A minibinder against a bacterial acetyl-CoA hydrolase

The target was a bacterial acetyl-CoA hydrolase protein, possibly a single domain of it. The site combined a patch of β-strands, the neighbouring loops and one face of a helix near the C-terminus.

Target sequence: MNQNADADITLRFLAEPSDVNFGGNVHGGNVMKWIDHAGYTCAANWSSAYCVTAYVGGIRFLKPISVGDLVELKAELMHTGRTSMHISVSVHARNPRDRERRFTTHCILVFVALDDSGKPLRIRDFEPVTEHSKRLNAYAKRMIELREQLQTESQSFLSTMEA

The starting binder was a helical protein of 82 residues: HNFAAIYYSANPDEQAFVASFMHLAQKAQALLDDPDADQDDIDKMISNLEDLRDYHEEELPDIDGSEVLAEIERIIERLKGR

All structures and binding outcomes described here came from computation, and none was measured. Mutations always refer to the binder, and each variant was built on the running best and compared with it.

1. A10V/Q15R/F17W. The binder's Ala10 lay against target Arg147 and Glu148, with a backbone hydrogen bond to Gln151. Its Gln15 hydrogen-bonded to Arg147, and its Phe17 grazed target Pro120. Predicted affinity fell. Val10 kept only the Glu148 contact, Trp17 stayed peripheral, and Arg15 put a positive charge beside Arg147. Repulsion probably contributed, although the loop at position 10 also lost contacts.

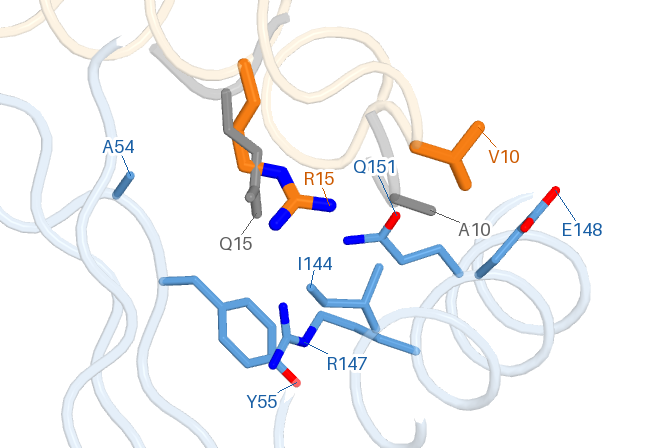
A10V and Q15R near target Arg147, Glu148 and Gln151, with old side chains in gray, new ones in orange and target residues in blue. These views use one predicted model apiece and draw its polar contacts as dashes; the text counts only contacts that most of the models share.

2. A10M/A19Q/Y55D. Besides Ala10, this variant replaced Ala19, which rested on target Ala54, and the binder's Tyr55, which hydrogen-bonded to target Arg82 and covered Lys119 and Pro120. Predicted binding was far weaker, and no reliable binding mode emerged. Crowding at the two alanine sites or loss of the aromatic ring could each have been responsible.

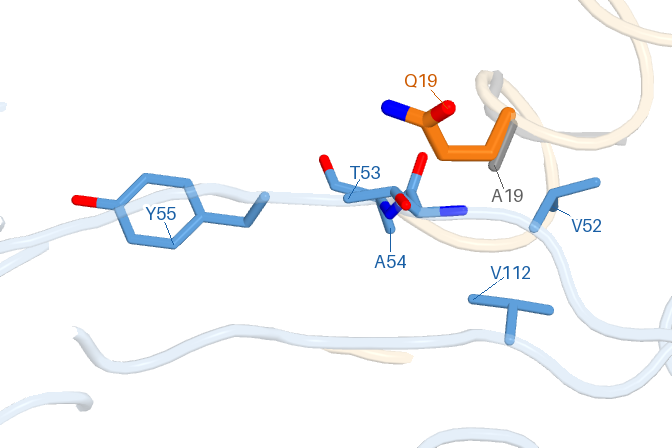
A19Q near target Val52, Ala54 and Val112, with the variant overlaid on the earlier design's pose.

3. A10V/L52Q/E59D. Ala10 was changed along with two third-helix residues, Leu52 and Glu59, which only brushed target Pro120 and Arg82, respectively. The combination was predicted to be strongly deleterious. The model could not place the binder with confidence, so no contacts explained the loss. A10V had been less costly in variant 1, suggesting that the other two mutations shared the blame.

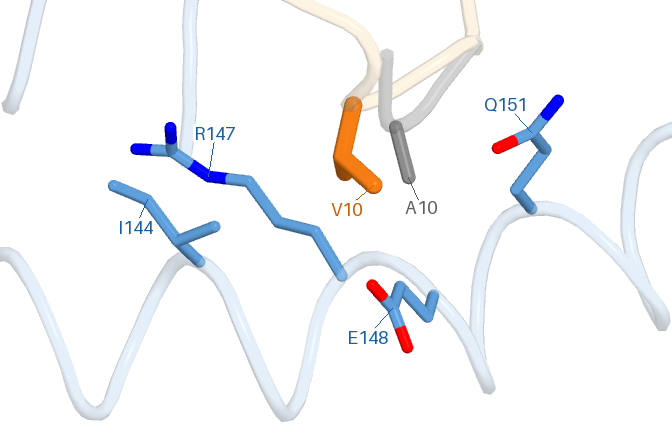
A10V near target Arg147, Glu148 and Gln151.

4. Y8N/Q15M/D51E. The binder's Tyr8 leaned on target Ser154 and Leu158, Gln15 bonded to Arg147, and Asp51 scarcely reached Ser117 and Lys119. Predicted affinity rose, and this variant became the running best. Met15 settled on target Ala54 and Val110, the longer Glu51 hydrogen-bonded to Ser117, and the backbone of Asn8 bonded to Gln151, while the binder's Asn48 lost its bond to Ser117. A flexible nonpolar side chain plausibly suited the strand surface, but the three contributions were not separated.

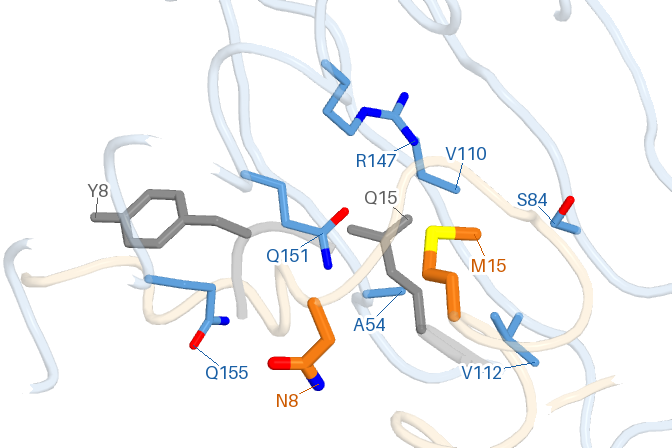
Y8N and Q15M with target Ala54, Val110, Arg147 and Gln151.

5. N11D/H23Y/Q26R. The binder's His23 sat against target Tyr50, Val52 and Leu114, whereas Asn11 and Gln26 had no persistent partner. Predicted binding was stronger, and all three mutations were carried forward. Tyr23 retained the histidine's contacts and added Gly118, and Met15 now also touched the target's Tyr55. Asp11 and Arg26 stayed clear of the target. Fuller coverage of a hydrophobic patch by the larger ring was the likeliest explanation, though indirect effects of the new charges remained possible.

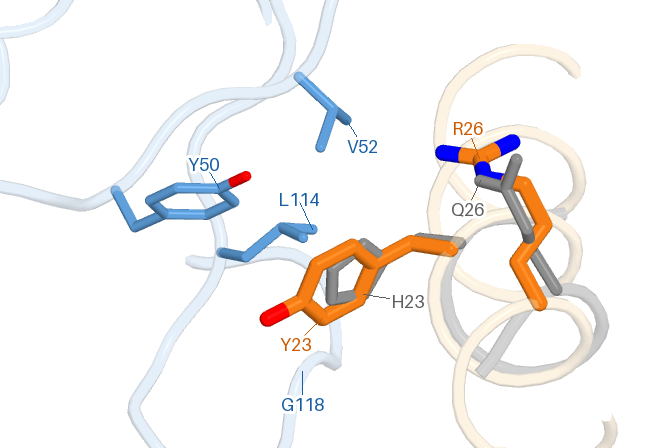
H23Y and Q26R with target Tyr50, Val52, Leu114 and Gly118.

6. E51R/Y55E. In the running best, Glu51 bonded to target Ser117, and the binder's Tyr55 lay over Lys119 and Pro120. Predicted affinity fell sharply. Arg51 bonded to the Ser117 backbone and Glu55 formed a salt bridge with Lys119, but the binder shifted, losing the bridge from its Asp13 to target Arg82 and the contact of its Ala16 with Val112. As in variant 2, an acid seemed a poor substitute for a ring on this loop, even with a charged partner available.

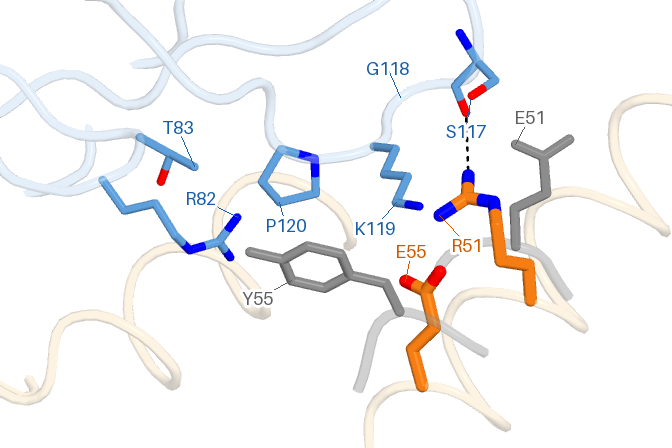
E51R and Y55E with target Arg82, Ser117, Lys119 and Pro120.

7. Y23D/N48Q/E51Q. Tyr23 covered the target patch around Val52 and Leu114, while Asn48 and Glu51 both hydrogen-bonded to target Ser117. These mutations were predicted to be deleterious. Asp23 bonded to target Tyr50 but no longer reached Leu114 or Gly118. Gln48 preserved the asparagine's contacts, whereas Gln51 lost its hydrogen bond. Placing a carboxylate on a nonpolar surface was probably costly, and the looser hold on Ser117 may have added to the loss.

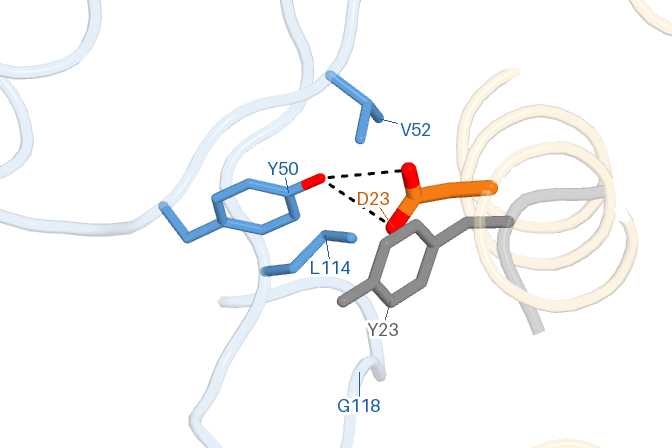
Y23D with target Tyr50, Val52, Leu114 and Gly118.

8. F3D/A16I. The binder's Phe3 made no lasting contact with the target, and Ala16 nestled against target Val112 and Pro120. Predicted binding was much weaker, with no dependable model of the complex. Isoleucine may have been too bulky for a space filled by a methyl group, although replacing Phe3 with a charge could also have disturbed the binder's own fold.

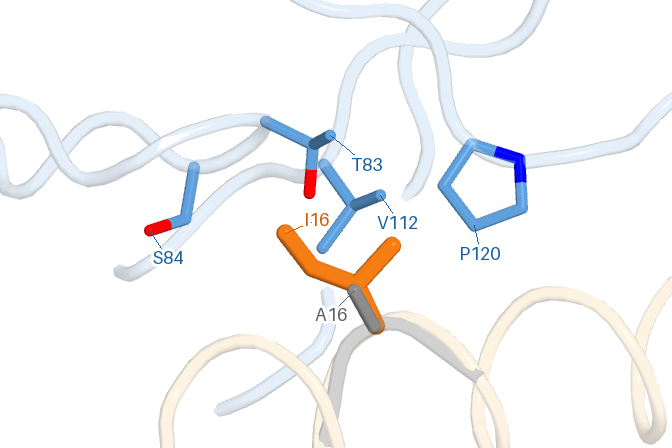
A16I near target Val112 and Pro120, with the variant overlaid on the earlier design's pose.

9. N8Y/N48Q/E59W. Asn8 was in marginal contact with target Gln151, Ser154 and Leu158, Asn48 bonded to the Ser117 backbone, and Glu59 formed a salt bridge with Arg82. A large fall in predicted affinity followed. The restored Tyr8 lay on the target's Tyr55, Leu150 and Gln151, away from its original partners. Gln48 kept its bond, and Trp59 only skimmed Arg82. The lost ion pair or the relocated tyrosine may have been at fault.

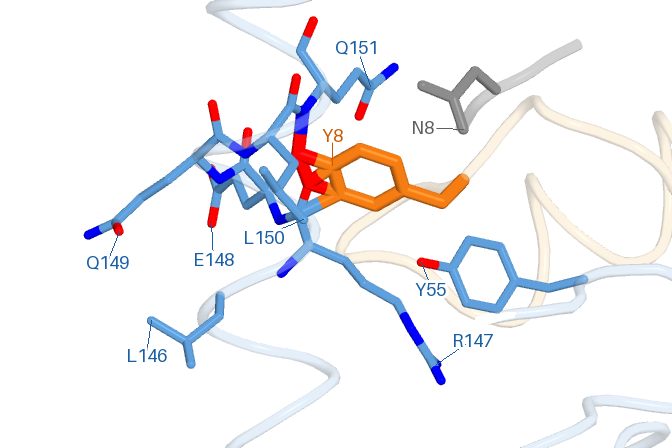
N8Y with the target's Tyr55, Leu150 and Gln151.

10. A4T/P12E. The binder's Ala4 touched target Leu158, and Pro12, early in the second helix, hardly met Ser84. The pair was predicted to be beneficial and became the running best. Thr4 kept the Leu158 contact, while Glu12 hydrogen-bonded to target Ser84 and His86 and formed a salt bridge with Arg147. Met15 lost contact with the target's Tyr55. The gain probably came from the carboxylate, which met a cluster of hydrogen-bond donors that proline could not use.

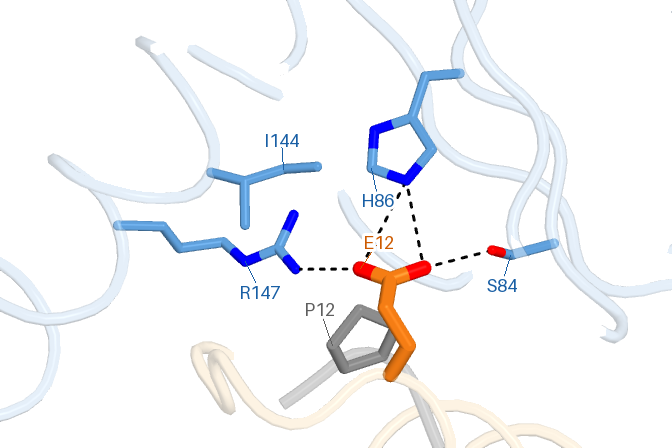
P12E with target Ser84, His86 and Arg147.

11. E12A/F17L. Glu12 engaged target Ser84, His86 and Arg147, and Phe17 lay at the fringe of Pro120. Predicted binding was weaker. Ala12 retained just a faint contact with Ser84, and Leu17 was as peripheral as the phenylalanine. Because Thr4 was still present, the result supported the inference that Glu12 had supplied the preceding gain, though F17L could also have contributed to this loss.

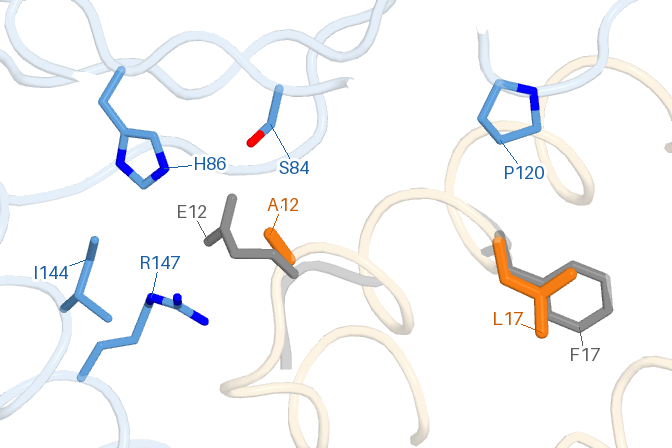
E12A and F17L with target Ser84, His86, Pro120 and Arg147.

12. D13Q/A16V. Asp13 was paired with target Arg82, and Ala16 fitted against Val112 and Pro120. Predicted affinity fell steeply. Gln13 found no stable partner, and although Val16 touched the same residues as alanine, the binder moved and made new contacts with the target helix. Both β-branched replacements of Ala16 had now accompanied large losses, which suggested a tight space, but here the salt bridge was also removed.

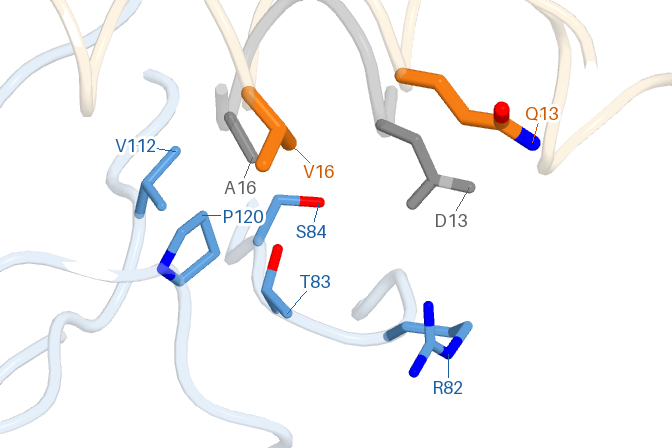
D13Q and A16V with target Arg82, Val112 and Pro120.

13. S9T/Y23T. The backbone of the binder's Ser9 bonded to target Arg147, and Tyr23 spanned Tyr50, Val52, Leu114 and Gly118. The outcome was a drop in predicted affinity. Thr9 lost the bond, Thr23 reached only Leu114, and the neighbouring Leu24 came away from target Gly118. Like aspartate, threonine appeared too small to cover the patch, though the loop mutation may also have mattered.

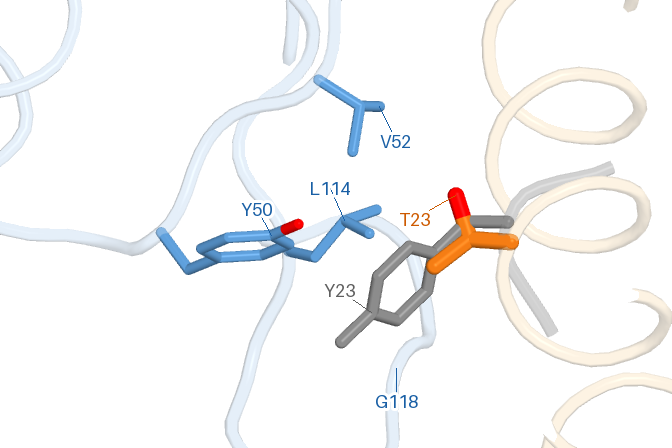
Y23T with target Tyr50, Val52, Leu114 and Gly118.

14. T4M/N8P. In the binder's first helix, Thr4 rested on target Leu158 and Asn8 on Gln151. The changes were predicted to be roughly neutral, and the running best was retained. Met4 had no consistent partner and Pro8 made only a glancing contact with Gln151, so the original contacts of these side chains probably contributed little.

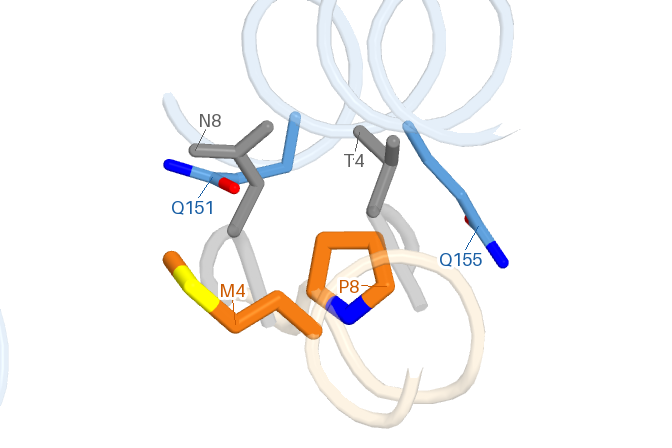
T4M and N8P near target Gln151 and Gln155, with the old binder overlaid on the new pose.

15. D13W/L24Y. Asp13 formed its salt bridge with target Arg82, and Leu24 lay on Gly118. Predicted binding was far weaker. Trp13 leaned on Arg82 and Tyr24 added a bond to the Ser117 backbone, but the binder changed position and Glu12 lost its links to target His86 and Arg147. Both variants lacking Asp13 had shifted, consistent with its charge helping to hold the binder in place, although neither changed it alone.

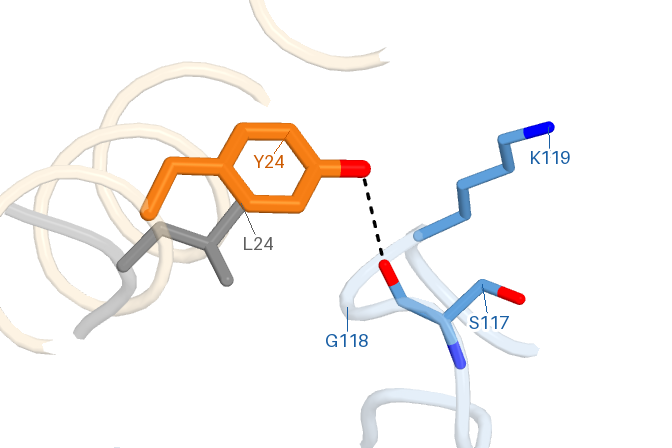
L24Y with target Ser117, Gly118 and Lys119.

The best design overall was variant 10, which carried A4T/Y8N/N11D/P12E/Q15M/H23Y/Q26R/D51E. Its predicted binding was far stronger than that of the starting binder, and its interface was modelled with confidence.

Final sequence: HNFTAIYNSADEDEMAFVASFMYLARKAQALLDDPDADQDDIDKMISNLEELRDYHEEELPDIDGSEVLAEIERIIERLKGR

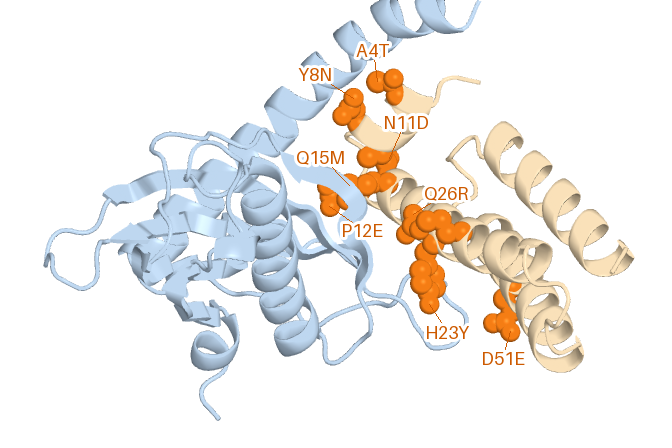
The final complex, with the target in pale blue, the binder in pale orange and the side chains that differ from the start as orange spheres.

The predictions favored an interface built around the binder's second helix. At its start, they favored two acids: Glu12 for target Ser84, His86 and Arg147, and Asp13 for Arg82. Along the strands, they favored the nonpolar Met15 on target Ala54 and Val110, small alanines at positions 16 and 19, and the broad ring of Tyr23 on Tyr50, Val52 and Leu114. The target loop from Ser117 to Pro120 was held by the binder's Ser20, Leu24, Asn48, Leu52, the acidic Glu51 and the aromatic Tyr55. The short Ser9–Ala10 loop met the target helix largely through backbone bonds, while positions 4 and 8 tolerated some change.

The predictions disfavored larger side chains at binder positions 10 and 16, a positive charge at 15 beside target Arg147, small polar residues at 23, an acid at 55, and removal of the acids at 12 and 13. Since every variant combined mutations, these preferences remained inferences, firmest where several variants agreed.